# Editing a minibinder against a Patescibacteria response regulator

The target is a two-component transcriptional regulator of the winged helix family, from the Patescibacteria group.

Target sequence, possibly a single domain: MKYKILLVEDDKFLSSMYAHKLSKEDVFEVKLATTGAAGLSLALEWQPDLILLDIFLPEVDGLTILKKIREEKTIQQPAIIMLTNLDEKEQIDTALQYNVDDYLIKAHFLPNEVINKVKAALKKKFASPRISSHSAL

Starting binder: NSEREKEKREAREELLKVIEEVENEEQKEYLRERLREMLKDPEYSAEIIRRRFMQLVEMTQEFVEEMEKQ

In silico complex, binder last:
């Protein structure tokens, strides 16, 4: 069974490179959205396991998409990693408020490092819950 | 400070010449943007920028070559 990865990114070179590198992983099924509206539609209809999400996008920005996904009660919630050039505290704090799994500044990470972050987030999300005793209270 | 700024300026000039040798125009534009972002990041020294940027050049070149074989 493959993990469904949605990449939401409008830069042609970057998006094709990441889609290619992600697709080389046998355990991934990858879809690309190059606008915010397409990204939101796929997030709700295809229900990926993880979304790599840029903030600066045509039509609908990535923080708006993040908010809408996290507020949707009818889906299984995906892991969400922000992959963006925006590094201001306000935007990072907003993303954290909506429970992103990571916030990656594009300039700080080589493509292979981003792939490793995707794998780590999926491993954490699909690991057996070990905190069940906490929830009894 | 001025020594750190000088080292980053020298790295910028060196790495822009590397970009000029790249043939793929979309790759060039991507690399220019990434270099600009690395240079303005205060966490990066010139030595780190050189090393990581050259890794990025190599990885993007491998991608371009793989796509051209399609």
């Amino acid at each position: 069974m493959k993990y469904k990865i949605l990449l939401v990114e409008d830069d042609k070179f970057l998006s094709s490179m990441y889609a290619h590198k992600l697709s080389k992983e046998d355990v991934f099924e990858v879809k690309l959205a190059t606008t915010g509206a397409a990204g939101l539609s796929l997030a709700l209809e295809w229900q990926p396991d993880l979304i790599l999400l840029d903030i600066f996008l045509p039509e609908v920005d990535g923080l708006t998409i993040l908010k809408k996904i996290r507020e949707e009660k009818t889906i299984q919630q995906p892991a969400i990693i922000m992959l963006t050039n925006l590094d201001e505290k306000e935007q990072i704090d907003t993303a954290l408020q909506y429970n992103v799994d990571d916030y990656l500044i594009k300039a700080h990470f080589l493509p292979n490092e981003v792939i490793n972050k995707v794998k780590a987030a999926l491993k954490k999300k699909f690991a057996s819950p070990r905190i069940s005793s906490h929830s009894a209270l | 400070n001025s020594e750190r700024e000088k080292e980053k300026r020298e790295a910028r000039e060196e790495l822009l010449k590397v970009i000029e040798e790249v043939e793929n125009e979309e790759q060039k534009e991507y690399l220019r943007e990434r270099l600009r972002e690395m240079l303005k990041d205060p966490e990066y020294s010139a030595e780190i920028i050189r090393r990581r940027f050259m890794q990025l050049v190599e990885m993007t070149q491998e991608f371009v070559e793989e796509m051209e074989k399609q």

None of these binders was made or tested, so all structures and binding effects are predictions.

## F63→Y

The first template was the starting binder, where F63, on helix 3, lay against the target's F13, S16, M17 and H20. Changing it to tyrosine left predicted binding unchanged. Y63 covered the same residues, suggesting that the extra hydroxyl had little to offer. The edit was not kept.

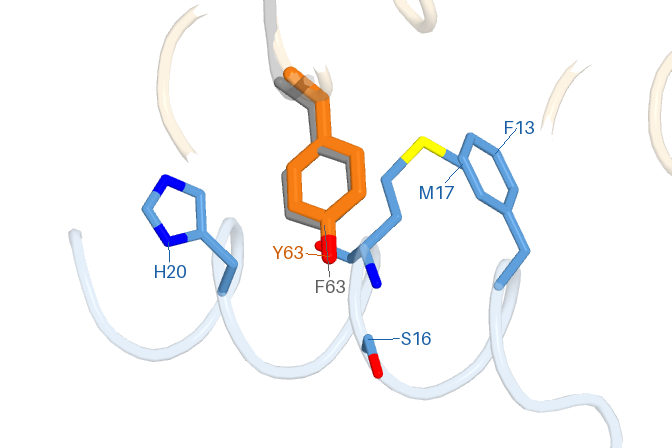
F63→Y beside the target's F13, S16, M17 and H20, with the old side chain gray, the new one orange and target residues blue. Each close-up shows one of several predicted models, with close polar atoms joined by dashes; only those that persist from model to model count as bonds in the text.

## R52→S

Also on helix 3, the binder's R52 hydrogen-bonded to the backbone of the target's H108, rested on L110 and formed a salt bridge with E113. With serine there, predicted affinity fell sharply. S52 only grazed L110, presumably being too short and lacking the charge to replace arginine. The template kept R52.

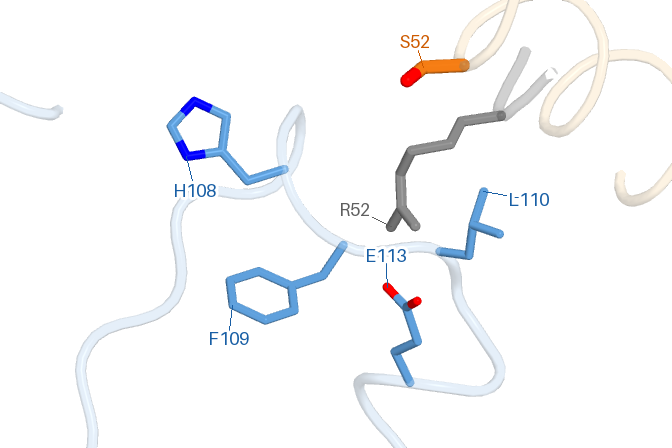
R52→S with the target's H108, F109, L110 and E113.

## M59→Q

Further along helix 3, M59 sat against the target's P111 and N112. Swapping it for glutamine improved predicted binding. Q59 retained both contacts and added a hydrogen bond to the N112 backbone, although the binder's Y30 lost touch with the target's M17. An amide of similar length probably suits this partly polar spot better than methionine. This mutant became the template.

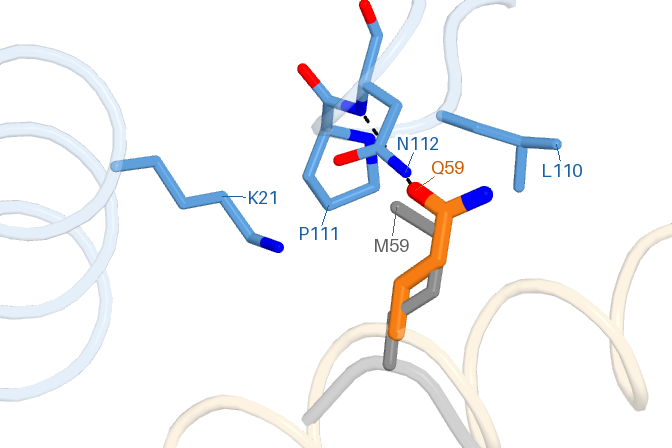
M59→Q with the target's K21, L110, P111 and N112.

## E37→D, R52→S and F63→L

In the template, E37 on helix 2 hydrogen-bonded to the target's N85, R52 held H108, L110 and E113, and F63 covered the F13 helix. Predicted binding was greatly reduced. D37 and S52 hardly reached the target, while L63 shifted to M17 and K21. R52→S had been costly alone and could account for the drop. Nothing carried forward.

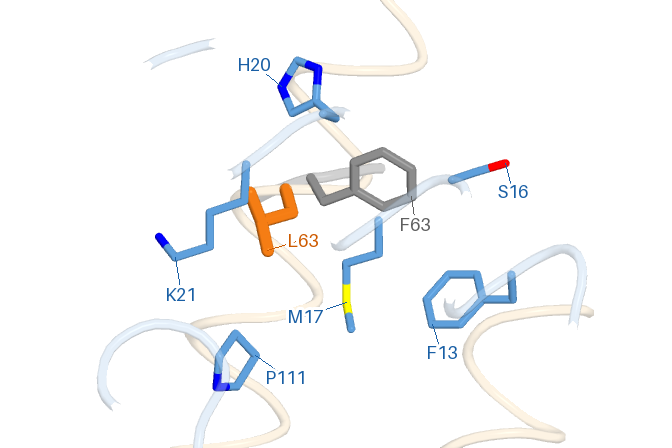
F63→L with the target's F13, S16, M17, H20, K21 and P111.

## R34→G, R52→H and F63→W

Alongside R52 and F63, this mutant changed R34 on helix 2, which hydrogen-bonded to the backbone of the target's K106 and F109. The trio was predicted to destabilize the complex severely and was dropped. W63 kept phenylalanine's contacts, but G34 made no lasting ones. H52 touched L110 and bonded to the A107 backbone, without the E113 salt bridge. The lost polar links are a plausible cause.

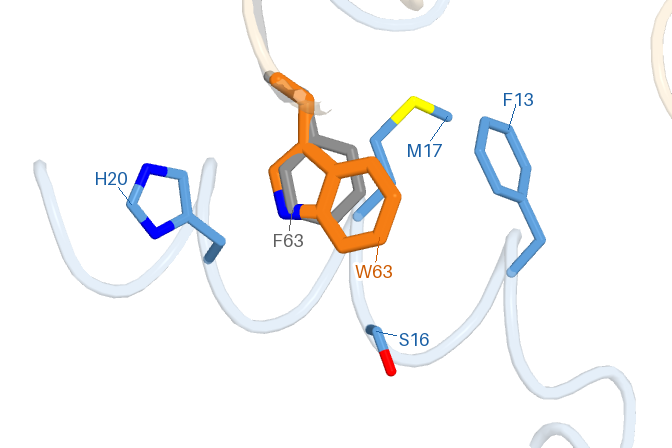
F63→W with the target's F13, S16, M17 and H20.

## Y30→F, T60→S and F63→Q

All three binder residues touched the target's F13, with Y30 also meeting L14, T60 meeting M17, and F63 reaching S16, M17 and H20. Predicted affinity fell steeply, so the template stood. F30 gained M17, but S60 lost it, Q63 lost S16 and H20, and the binder's E66 let go of H20 and K24. Smaller or more polar side chains may cover this greasy patch poorly.

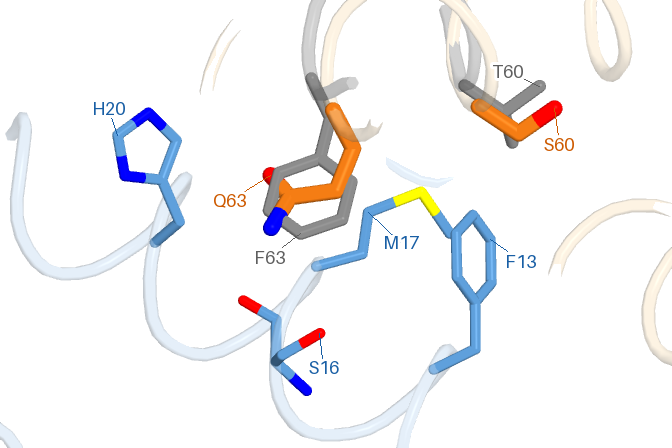
F63→Q and T60→S with the target's F13, S16, M17 and H20.

## R34→M, E37→R and F63→Y

Before these edits, R34 bonded to the target's K106 and F109 backbone, E37 bonded to N85, and F63 lay along the F13 helix. The combination was predicted to stabilize the complex and became the template.

M34 leaned on K106, R37 both bonded to and rested against N85, and Y63 kept the ring's contacts. The binder's E33 also no longer sat near the like-charged D11 of the target. Since F63→Y had been neutral alone, the helix 2 edits are the likelier source of the gain, though neither was isolated.

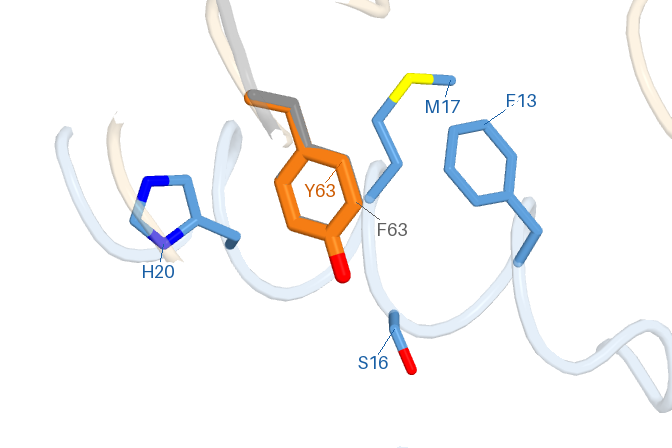
F63→Y with the target's F13, S16, M17 and H20.

## D41→S

D41, in a binder loop, hydrogen-bonded to the target's H108. With serine in its place, predicted binding was essentially unchanged. S41 only brushed H108, and R37 lost its hydrogen bond to N85, so neither bond appears essential. The template retained D41.

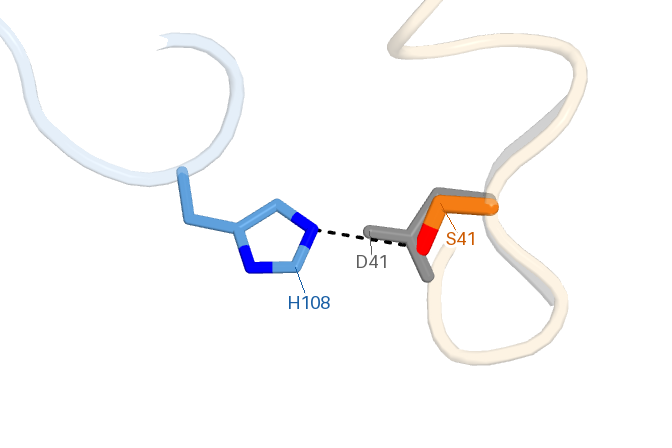
D41→S with the target's H108.

## Y44→L

In the same loop, Y44 hydrogen-bonded to the backbone of the target's A107. Predicted affinity held steady with leucine. L44 could not form that bond and scarcely met H108, which suggests this loop contributes little. The edit was not adopted.

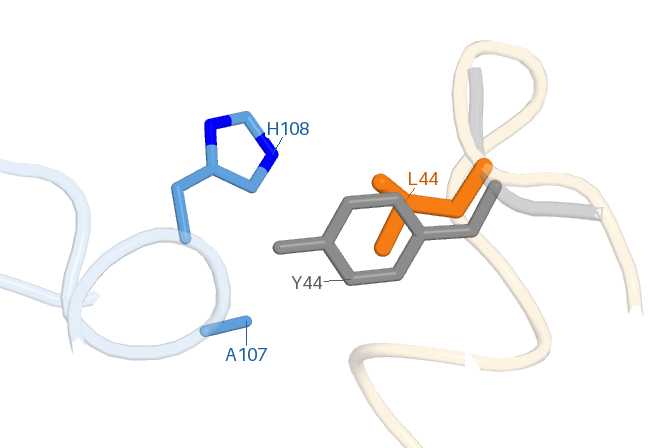
Y44→L with the target's A107 and H108.

## Q27→M, R52→K and E66→L

On helix 2, Q27 touched the target's F13. On helix 3, R52 held H108, L110 and E113, while E66 bonded to H20 and formed a salt bridge with K24. Predicted binding was reduced, and the mutant was set aside. M27 still met F13, and K52 preserved arginine's polar links but not its L110 contact. L66 lost both of glutamate's links. Either loss could have contributed.

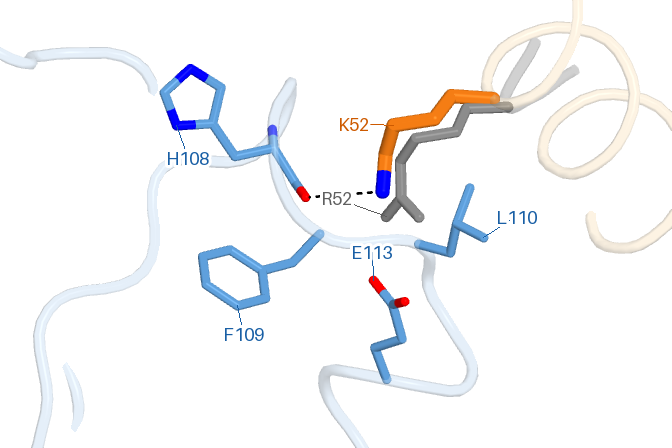
R52→K with the target's H108, F109, L110 and E113.

## M34→K, Y44→L and E66→L

The template's M34 leaned on the target's K106, Y44 bonded to A107, and E66 engaged H20 and K24. Replacing them lowered predicted affinity sharply, and none of the edits was kept. K34 gained backbone hydrogen bonds to K106 and F109, L44 had no stable contact, and L66 rested on H20 without the salt bridge. With Y44→L neutral alone, suspicion falls on positions 34 and 66.

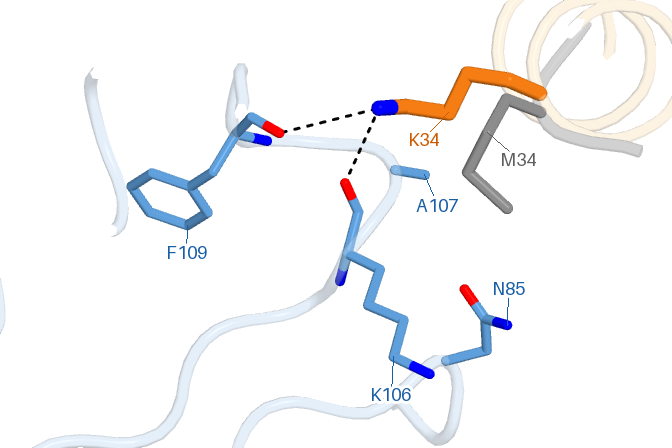
M34→K with the target's N85, K106, A107 and F109.

## Q27→K, R52→I and E66→D

Here the binder residues being replaced were Q27 at the target's F13, R52 at H108, L110 and E113, and E66 at H20 and K24. The mutant was predicted to destabilize the complex greatly and was discarded. K27 and D66 kept their predecessors' contacts, whereas I52 only skimmed L110. That resemblance to serine makes position 52 the likeliest cause.

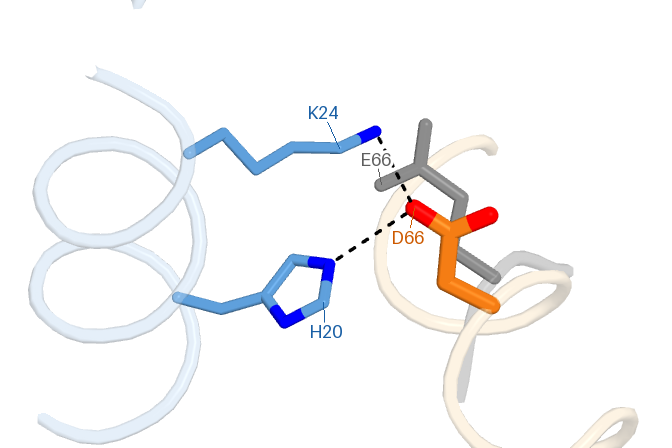
E66→D with the target's H20 and K24.

## M34→E, Y44→G and R52→L

M34, Y44 and R52 all faced the target's stretch from K106 to E113. After the edits, predicted affinity fell, leaving the template in place. E34 made only glancing contact, and G44 made none that lasted. L52 lost the polar links but stayed against L110, which may explain why the drop was milder than with serine.

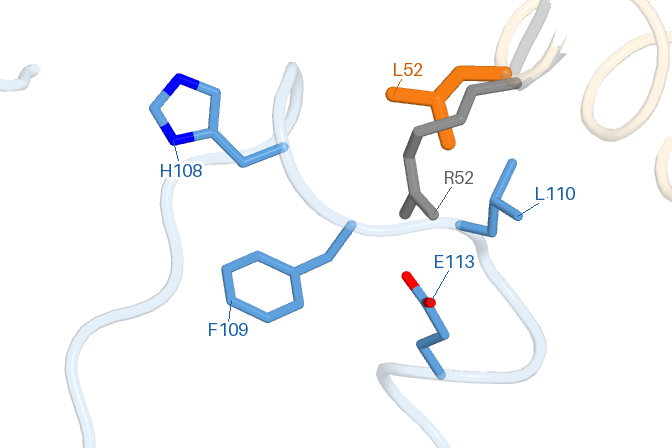
R52→L with the target's H108, F109, L110 and E113.

## Q55→F, L56→E and Y63→F

On helix 3, Q55 and L56 flanked the target's L110, with L56 also touching P111, while Y63 covered the F13 helix. Predicted binding was much reduced, so these edits were dropped. F55 and F63 kept the old contacts, but E56 lost P111 and R52 came off L110. A charge against this hydrophobic surface is a likely cost, though L56→E was not tried alone.

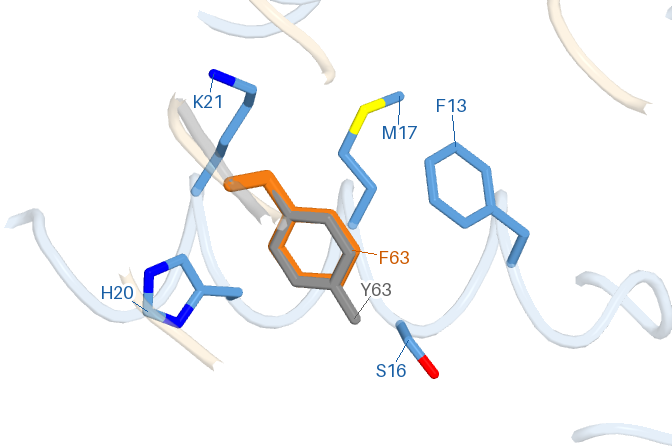
Y63→F with the target's F13, S16, M17, H20 and K21.

## Y30→F, R37→K and E66→N

The binder's Y30 lay on the target's F13 and L14, R37 bonded to N85, and E66 paired with H20 and K24. Predicted affinity went down, and the template stayed. F30 held its place, but K37 touched N85 without a hydrogen bond and neutral N66 hardly met its partners. L56 also slipped off L110. Several small losses may have added up.

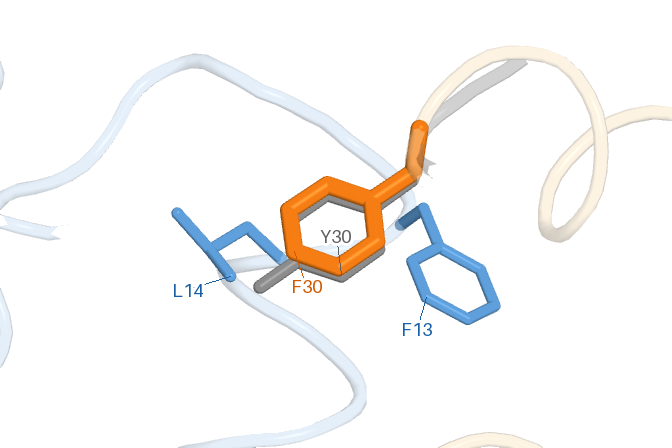
Y30→F with the target's F13 and L14.

## M34→L, Y44→F and R52→E

This mutant altered M34 at the target's K106, Y44 at A107, and R52, the partner of E113. It was predicted to destabilize the complex badly and was not kept. L34 moved to A107, and F44, lacking a hydroxyl, lost its hydrogen bond. E52 put a negative charge beside E113, probably turning attraction into repulsion.

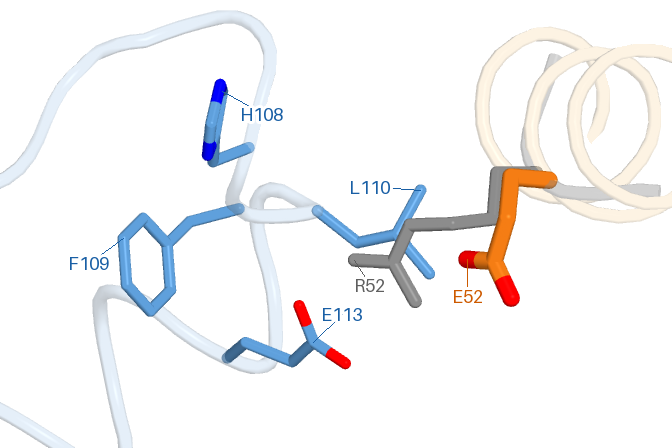
R52→E with the target's H108, F109, L110 and E113.

## Q27→I

The template's Q27 rested against the target's F13. Isoleucine reduced predicted binding, so glutamine stayed. I27 still touched F13, but the binder's V64 lost F13, T60 lost M17 and R37 lost its N85 hydrogen bond, while Y30 gained M17. The branched side chain may have nudged the surrounding packing.

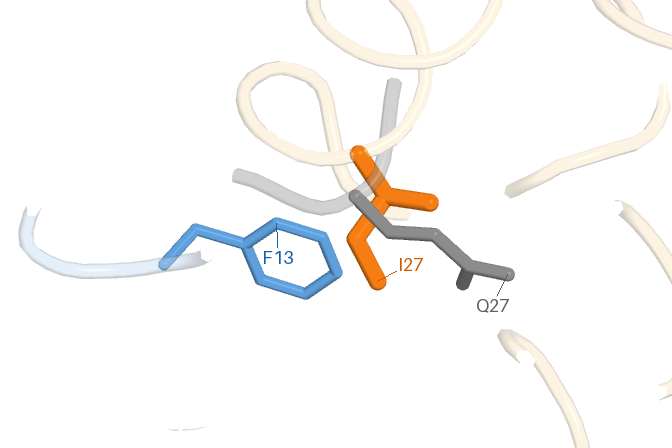
Q27→I with the target's F13.

## D41→L, Q55→I and Y63→I

D41 bonded to the target's H108, Q55 touched L110, and Y63 spanned F13, S16, M17 and H20. Predicted binding came out about the same, and the template was retained. L41 and I55 lay against the same partners, while I63 met M17, H20 and K21. The binder's E43 picked up a bond to H108 and M67 reached S16, perhaps offsetting what was lost.

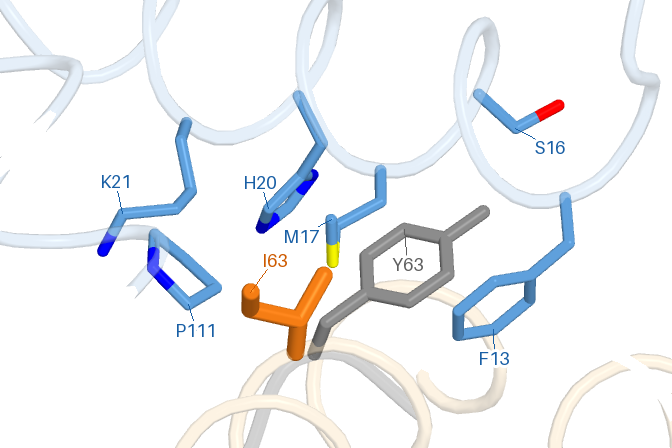
Y63→I with the target's F13, S16, M17, H20, K21 and P111.

## R37→K, T60→D and E66→D

In the template, R37 held the target's N85, T60 sat against F13 and M17, and E66 engaged H20 and K24. Predicted affinity fell a long way, and the mutant was dropped. K37 gained a salt bridge with the target's D87 and D66 kept its polar links, but D60 lost M17 and the binder's E26 lost F13. Placing aspartate against a hydrophobic patch is the most plausible penalty.

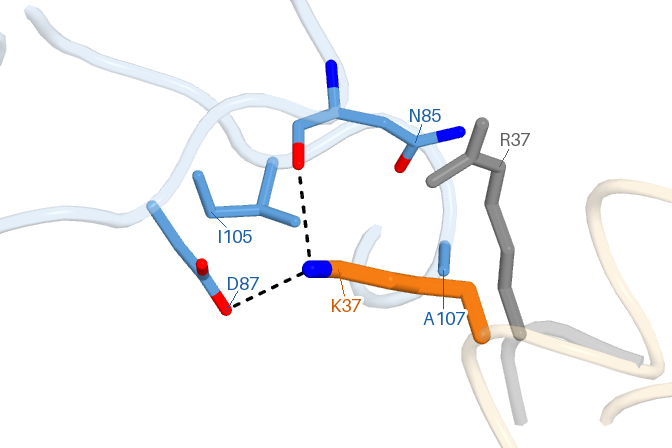
R37→K with the target's N85, D87, I105 and A107.

## The best design and what the target wants

The best design carried R34→M, E37→R, M59→Q and F63→Y, and had improved predicted binding over the start, with a confidently modelled interface.

Final binder: NSEREKEKREAREELLKVIEEVENEEQKEYLREMLRRMLKDPEYSAEIIRRRFMQLVEQTQEYVEEMEKQ

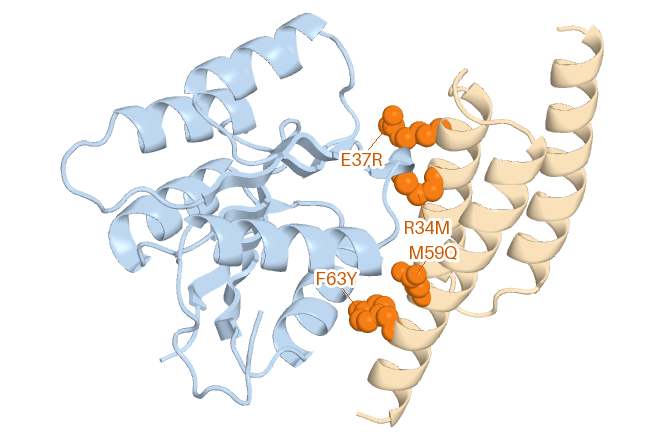
The final complex, with the target pale blue, the binder pale orange and side chains that differ from the start as orange spheres.

The predictions favor arginine at binder position 52, reaching the target's H108 backbone, L110 and E113 together. Every mutant that replaced it fared worse. They also favor glutamine at 59, against P111 and N112, the only edit to improve predicted binding alone.

The hydrophobic patches at the target's F13 and M17, and at L110 and P111, appear to want uncharged cover from Y30, L56, T60 and position 63. There, phenylalanine and tyrosine were equivalent, and isoleucine was tolerated in combination. Glutamine beat isoleucine at 27. With less certainty, the predictions favor M34 and R37 beside K106 and N85, and glutamate at 66 facing H20 and K24. Loop positions 41 and 44 were forgiving.

The changes to avoid are a short or acidic side chain at 52 and, judging from combined edits, an acid at 56 or 60.